Engineer: The target is an Ig-like domain-containing protein from Methanobrevibacter, possibly a single domain of it: KLNINLEPGEYILTATDPLTGLQMSYNITVLPVLFADNLEMKYKDGSTFNTLVLNGEGKPLANAKVTFNVNGVFYTKYSNSSGIAKLNINLMAGEYIITSEYDGMRISNTITIKD

The starting binder is a nanobody: QVQLVETGGGLVQPGGSLRLSCTASGFNLKNDMMNWVRQAPGKGLEWLSGIIGIGGFTYYADSVKGRFTISRDNAKNTLYLQMNSLQPDDTAVYFCAKERDDDSEYSSYNWDNFYWGQGTQVTVSS

Predicted complex (target, then binder):
């Protein structure tokens, strides 16, 4: 069994037989599991920041623990049956960076809040 | 107030095509996963297809893969299901559905936790 904990991208895996020294090479494509759109909203309009979590087969992953970081403050939410974790945004007008993390994978997005 | 209204059903001959529409109000399709589900006479609910607002990823049940296509128009807040190569066993009431946004609670895979439209009848017969 091989546990893969790599950033999304293309990789070459080379396996070596320890008895013979023979090597085999395989191509690995690591797919992204987190997706989110940047959020544009008005101050106190009730908007949420939404992050989608997919499993390794590209299907929605429910009950995934997603940690959001906004201005150094961390919030934990769990994805619903559609794979979506939602964080209510109650920040003052301005521009912010939000980072979503699941299982060591991270994406960052912008939140723009207008008066 | 979330509302879902399905249209586009009707009578069609085997091999024919129909396009169903689902007009949503009270939420934006781009923020949620939308689903098509059908119920044939005397049968339970069958999930057919879904489209996730974020990224536009689409999913299909094996029974309809290759024949049905889910799509959306975010500007019109409308979900579509293009159904091709229809056969008599596709006869059913077709619903669009969206998971409820409970205040702070995780929702299960229970169909009771979804908003449903009234449905539109599709009948495939000679």
């Amino acid at each position: 069994k091989l546990n893969i904990n790599l950033e999304p991208g293309e990789y070459i895996l080379t396996a070596t037989d320890p008895l013979t020294g023979l090597q085999m090479s395989y191509n690995i494509t690591v797919l992204p599991v987190l997706f989110a759109d940047n959020l544009e909203m008005k101050y106190k309009d009730g908007s949420t920041f939404n992050t989608l979590v997919l499993n390794g087969e590209g299907k929605p992953l429910a009950n995934a623990k997603v940690t959001f970081n906004v201005n150094g403050v961390f919030y934990t939410k769990y994805s619903n049956s559609s794979g979506i974790a939602k964080l209510n945004i109650n920040l003052m007008a301005g521009e912010y960076i939000i980072t979503s993390e699941y299982d060591g994978m991270r994406i960052s997005n912008t939140i723009t809040i207008k008066d | 107030q979330v509302q879902l209204v399905e249209t586009g059903g009707g009578l069609v001959q085997p091999g024919g095509s129909l396009r169903l529409s689902c007009t949503a109000s009270g939420f934006n399709l781009k923020n949620d996963m939308m689903n098509w589900v059908r119920q044939a006479p005397g049968k339970g609910l069958e999930w057919l297809s879904g489209i996730i607002g974020i990224g536009g990823f689409t999913y299909y049940a094996d029974s309809v893969k290759g024949r049905f296509t889910i799509s959306r128009d975010n500007a019109k807040n409308t979900l579509y299901l293009q159904m091709n190569s229809l056969q008599p066993d596709d006869t059913a009431v077709y619903f669009c559905a969206k998971e409820r946004d409970d205040d702070s609670e995780y929702s299960s895979y229970n169909w009771d936790n979804f908003y449903w439209g009234q449905g539109t009848q599709v009948t495939v017969s000679s």

Where does it sit?

Analyst: On a patch of strands and loops. Numbering runs sequentially along each chain, without an antibody scheme. The binder's CDR2 covers the target's hydrophobic F35, L52, L54 and P60, while CDR1 and CDR3 meet a more polar area around target N63, N80, S81, S82 and K86. All structures and changes in binding here are predictions, not measurements.

Engineer: Take D101W and S107H together, in CDR3. Binder D101 forms a salt bridge with target K86, and binder S107 only grazes target S81.

Analyst: Predicted affinity rises, and this candidate becomes the template, the design on which further swaps are made. W101 rests against target K86, H107 has no stable partner, and binder Y109 gains a hydrogen bond to target N63. Since the swaps come together, neither can take the credit alone.

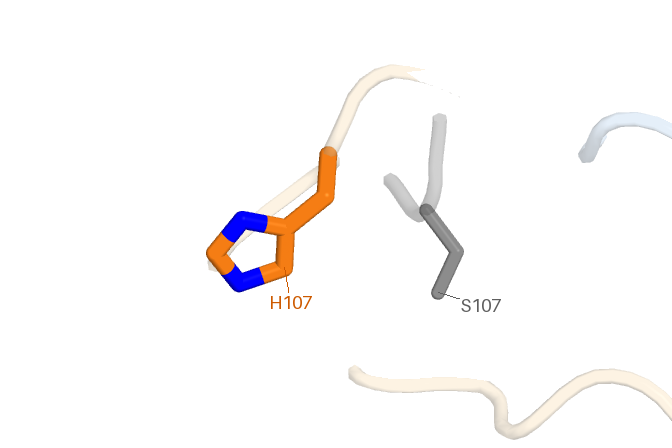
Binder S107H, with no target residue near enough to draw; close-ups show the old side chain in gray, the new in orange and any target residues in blue. These views use one predicted model apiece and draw its polar contacts as dashes; some don't hold up in repeat predictions, and the text doesn't count them.

Engineer: What about Y106R? That CDR3 tyrosine lies against target N63.

Analyst: Predicted affinity holds about level, and the template stays. The arginine lies against target Y78 instead, so one contact may simply replace another of similar worth.

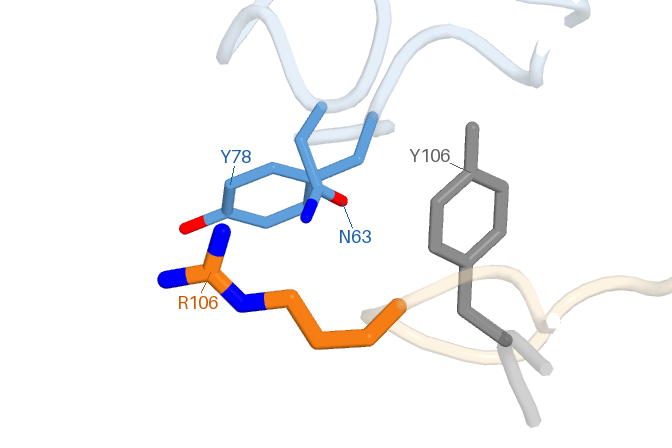
Binder Y106R with target N63 and Y78, the old binder laid onto the new pose.

Engineer: In CDR2, Y59 hydrogen-bonds to the backbone of target G58 and leans on target K59 and P60. What does Y59N do?

Analyst: The candidate is expected to be a much weaker binder. It cannot be placed reliably on the target, so its contacts are unknown. Asparagine can form hydrogen bonds, but is probably too short to reach that backbone and has no ring to cover the loop.

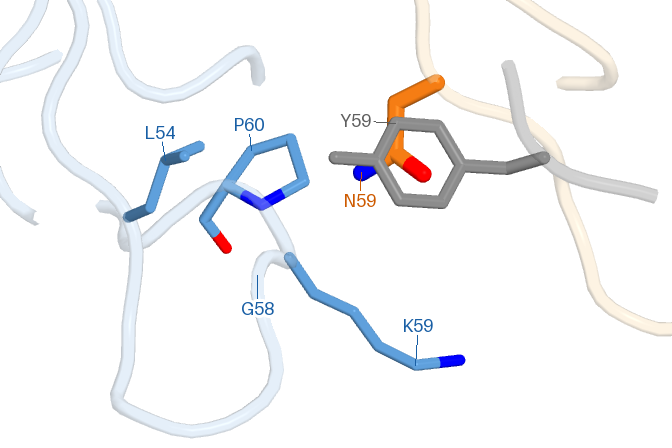
Binder Y59N with target L54, G58, K59 and P60.

Engineer: Suppose W101D restores the binder's aspartate, removing the tryptophan from against target K86.

Analyst: Predicted affinity hardly moves, and the template keeps W101. The aspartate touches K86 and recovers the salt bridge, apparently a fair trade for the ring. This candidate differs from the start only by S107H, which points to the histidine as the source of the earlier gain, though its contacts so far don't explain why.

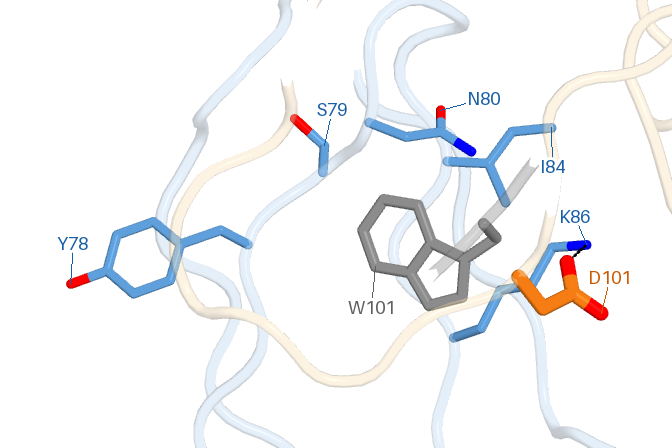
Binder W101D with target Y78, S79, N80, I84 and K86.

Engineer: How does I54L fare? This CDR2 isoleucine nestles among target F35, N50, T51 and L52.

Analyst: Predicted affinity falls steeply, and no dependable binding arrangement emerges. Leucine has the same size but branches farther from the backbone, so the site seems sensitive to shape as well as hydrophobicity.

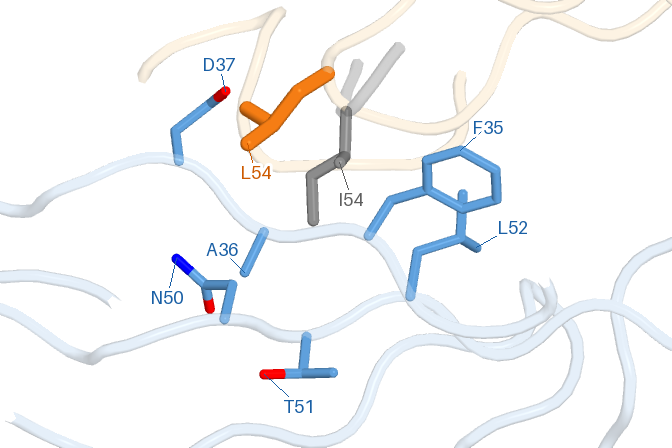
Binder I54L laid onto the earlier design's pose, with target F35, A36, D37, N50, T51 and L52.

Engineer: Nearby, binder I52 touches target L52 and P60. What happens with I52F?

Analyst: A far weaker binder is expected, with its position on the target uncertain. The rigid, larger ring may not fit the space that isoleucine fills between those residues.

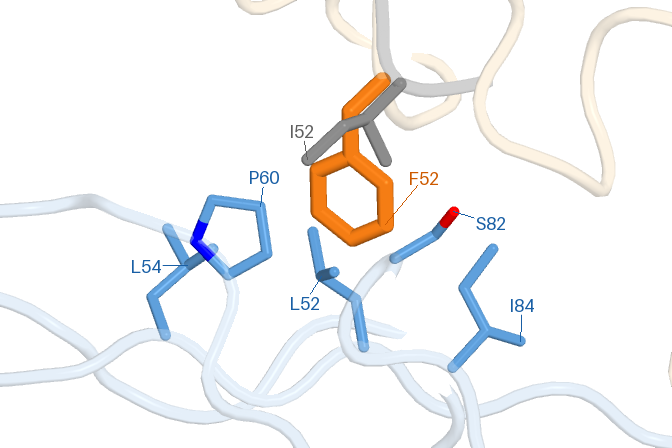
Binder I52F laid onto the earlier design's pose, with target L52, L54, P60, S82 and I84.

Engineer: And F57K, where the CDR2 phenylalanine covers target F35, L52 and L54?

Analyst: Predicted affinity falls sharply, leaving no trustworthy model of the contacts. The likely cost is twofold: the hydrophobic patch loses its aromatic cover, and a charge arrives where those side chains cannot compensate for it.

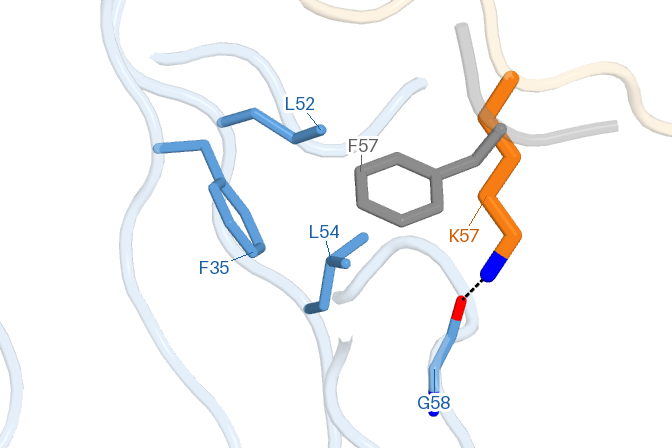
Binder F57K with target F35, L52, L54 and G58.

Engineer: In CDR1, N31 just brushes target N50, I84 and K86. What comes of N31D?

Analyst: This candidate is expected to be a stronger binder and becomes the template. D31 hydrogen-bonds to target N50. Elsewhere, binder E99 gains a hydrogen bond to target N80, and binder Y109 loses its bond to target N63. Aspartate is a strong acceptor of nearly the same shape as asparagine, which plausibly suits N50, and the target's positive K86 nearby may favor the charge.

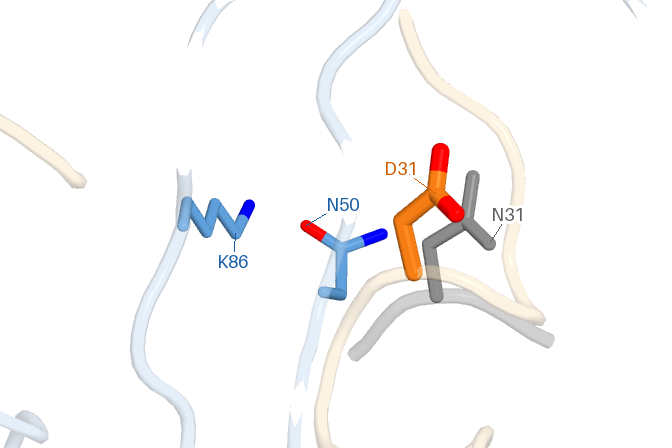
Binder N31D with target N50 and K86.

Engineer: What does I54P do to the binder's contact with target F35, N50, T51 and L52?

Analyst: It brings a large fall in predicted affinity, and the complex is too uncertain to read. Proline reaches less far, restricts the backbone and removes its amide hydrogen, so it may both underfill the site and distort CDR2.

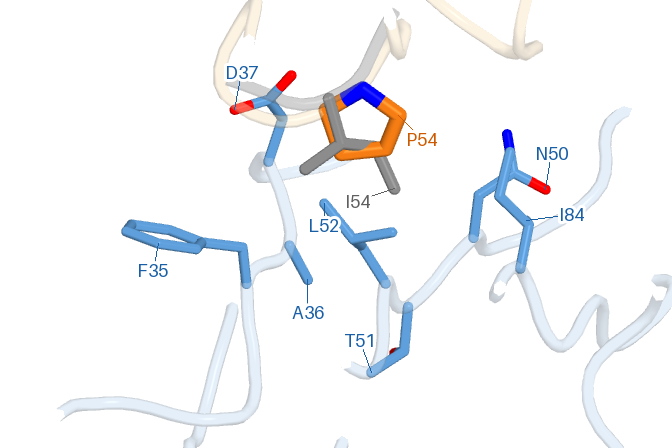
Binder I54P with target F35, A36, D37, N50, T51, L52 and I84.

Engineer: Consider W101D with H107G. In the current template, binder W101 touches target N80, I84 and K86, and binder H107 now lies against target S79 and N80.

Analyst: The pair is expected to give a much weaker binder. D101 makes the salt bridge to target K86, G107 has no lasting contact, and binder E105 comes away from target Y78. W101D alone makes little difference on the earlier template, so suspicion leans toward the glycine, which removes a ring and may loosen the loop. This candidate doesn't separate the two, however.

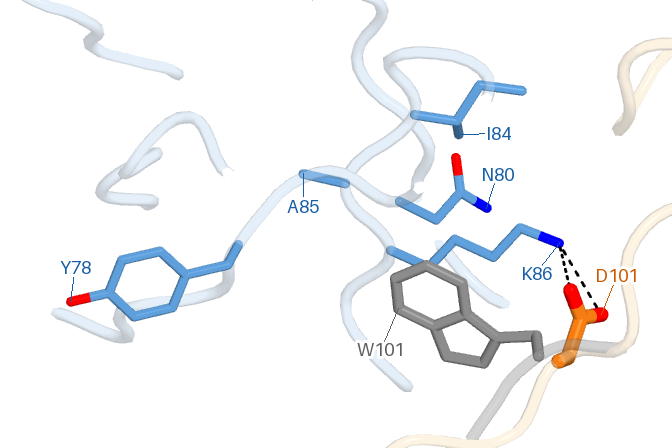
Binder W101D with target Y78, N80, I84, A85 and K86.

Engineer: Y109F removes the hydroxyl from a CDR3 tyrosine that sits against target S81. What is the effect?

Analyst: Predicted affinity rises greatly, and F109 is carried into the template. The phenylalanine itself only skims S81. Binder E99, though, gains hydrogen bonds to the backbone and side chain of target S82 while giving up the one to target N80. The benefit may be indirect, with the missing hydroxyl letting E99 settle more favorably against that loop.

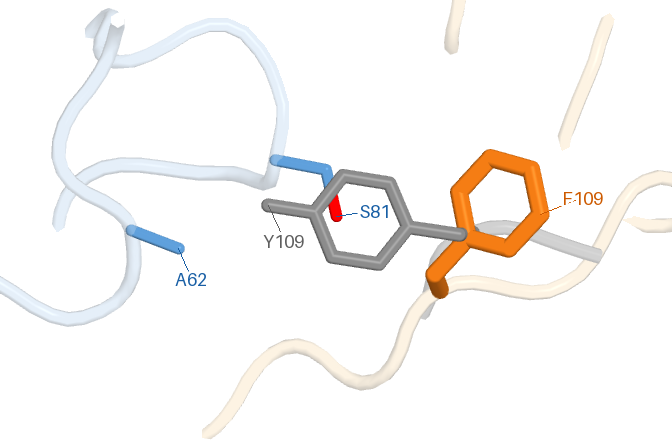
Binder Y109F with target A62 and S81.

Engineer: Binder E99 now touches target N80 and S81, and hydrogen-bonds to the backbones and side chains of target S81 and S82. What about E99S?

Analyst: Predicted affinity falls a long way, and the binder finds no convincing placement. Serine is probably too short to reach those partners, and a hydroxyl cannot reproduce a carboxylate's bonding.

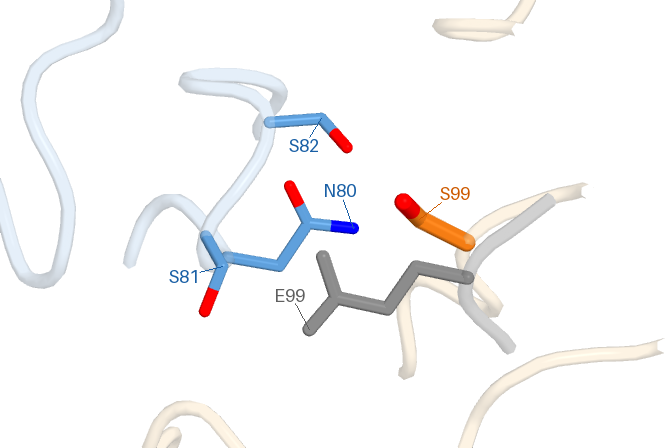
Binder E99S laid onto the earlier design's pose, with target N80, S81 and S82.

Engineer: And S108T, at a CDR3 serine with only a glancing contact to target S81?

Analyst: Expected binding is essentially unchanged, so the template keeps serine. Threonine is just as marginal against S81, and binder D31 loses its packing against target N50 at no evident cost. The added methyl seems to find little to do.

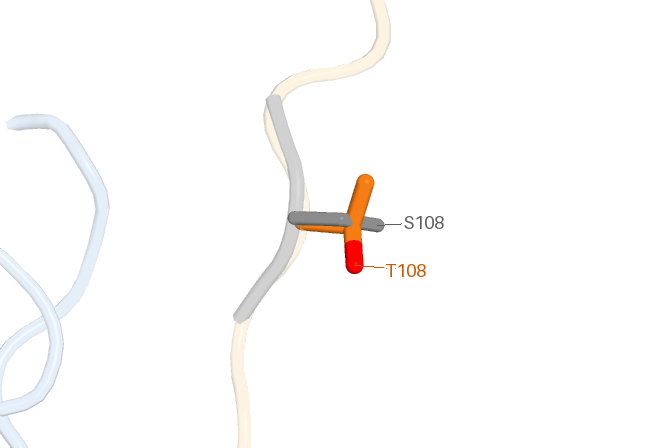
Binder S108T, with no target residue close enough to be drawn.

Engineer: E99Q puts an amide in place of the binder carboxylate that bonds to target S81 and S82. How does that go?

Analyst: It is expected to be a much weaker binder, with no reliable contacts to describe. Glutamine keeps the length, so reach alone appears insufficient. The target's hydroxyls and backbone amides probably favor a charged group in which both oxygens accept hydrogen bonds.

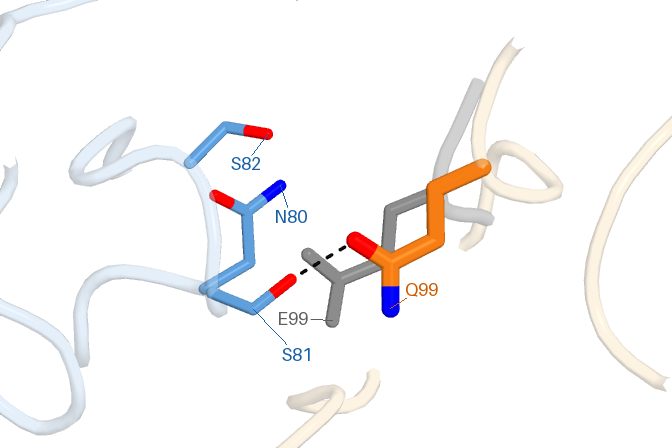
Binder E99Q with target N80, S81 and S82.

Engineer: What does I54L do on the present template? The isoleucine still sits among target F35, N50, T51 and L52.

Analyst: Predicted affinity falls, though less severely than before, and this time the contacts are readable. The leucine keeps target F35, T51 and L52, adds target A36 and D37, and leaves target N50, against which binder D31 also stops packing. Its different branching seems to shift the fit, and touching more residues does not make up for that.

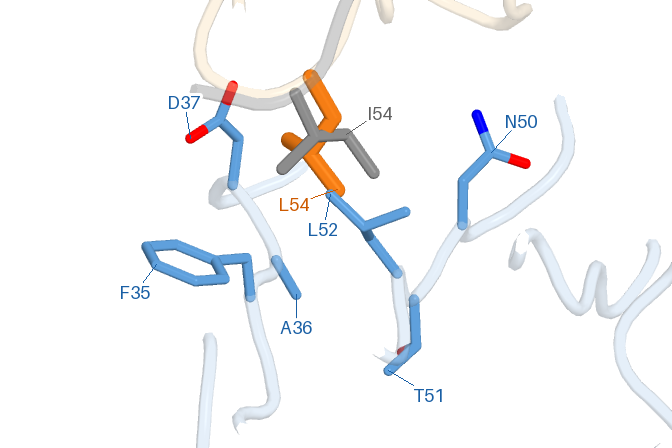
Binder I54L with target F35, A36, D37, N50, T51 and L52.

Engineer: Binder H107 now lies along target Y78, S79 and N80. It hydrogen-bonds to the backbone of Y78, and its own backbone bonds to target N63. What if H107S restores the serine?

Analyst: Predicted affinity falls heavily. Serine keeps only the backbone bond to N63. Packing is also lost between binder D103 and target K77, binder E105 and target Y78, and binder D31 and target N50. This swap isolates the histidine, which likely holds the surrounding CDR3 against the target strand. That would also fit the glycine result.

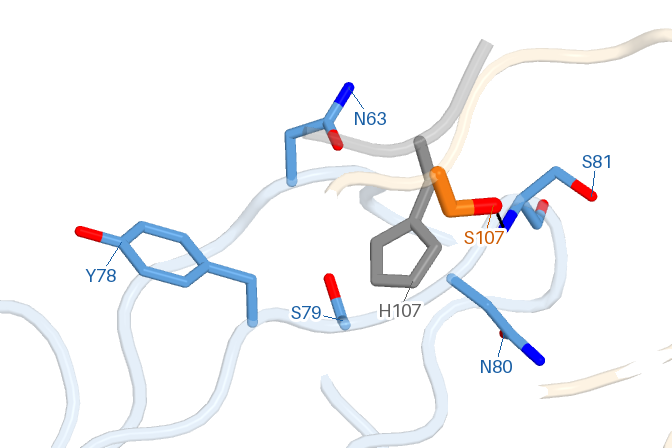
Binder H107S with target N63, Y78, S79, N80 and S81.

Engineer: What about E99D, at the binder glutamate that engages target N80, S81 and S82?

Analyst: A far weaker binder is expected, and its placement is unresolved. Aspartate keeps the charge but is one methylene shorter. Taken with serine and glutamine, it suggests that this position needs both the carboxylate and the reach.

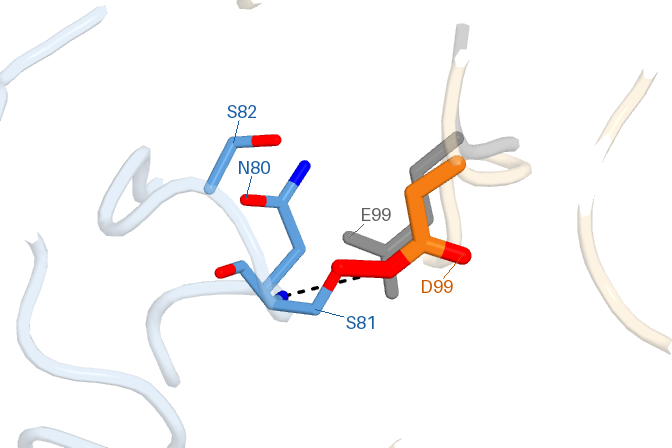
Binder E99D with target N80, S81 and S82.

Engineer: Which design comes out best overall?

Analyst: The template carrying N31D, D101W, S107H and Y109F. It is expected to be a much stronger binder than the start, and its interface is modelled with confidence. Its sequence is: QVQLVETGGGLVQPGGSLRLSCTASGFNLKDDMMNWVRQAPGKGLEWLSGIIGIGGFTYYADSVKGRFTISRDNAKNTLYLQMNSLQPDDTAVYFCAKERWDDSEYHSFNWDNFYWGQGTQVTVSS

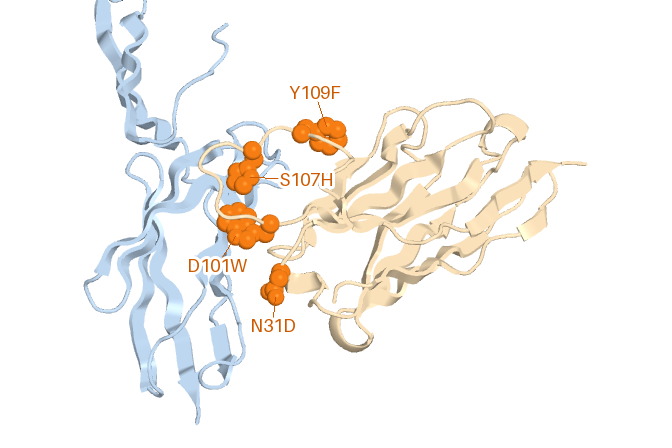
The whole final complex, with the target in pale blue, the binder in pale orange and the side chains that differ from the start as orange spheres.

Engineer: So what does this target want from a binder?

Analyst: The predictions favor a closely fitted CDR2, with I52, I54 and F57 over the target's hydrophobic patch and Y59 reaching the target loop from G58 to P60. On the polar side, they favor glutamate at binder 99 for target S81 and S82, histidine at binder 107 along target Y78 to N80, and aspartate at binder 31 for target N50. Phenylalanine is preferred to tyrosine at binder 109.

Binder position 101 accepts tryptophan or aspartate in the one direct comparison, 106 tolerates arginine, and 108 tolerates threonine. The modelled salt bridges from binder D32 to target K86 and binder D103 to target K77 may help, but no swap tests them.

The predictions argue against altered branching or proline at binder 54, an aromatic ring at 52, a positive charge at 57, a short side chain at 59 or 107, and any loss of length or charge at 99. At positions 54 and 99, even a conservative swap lowers predicted affinity.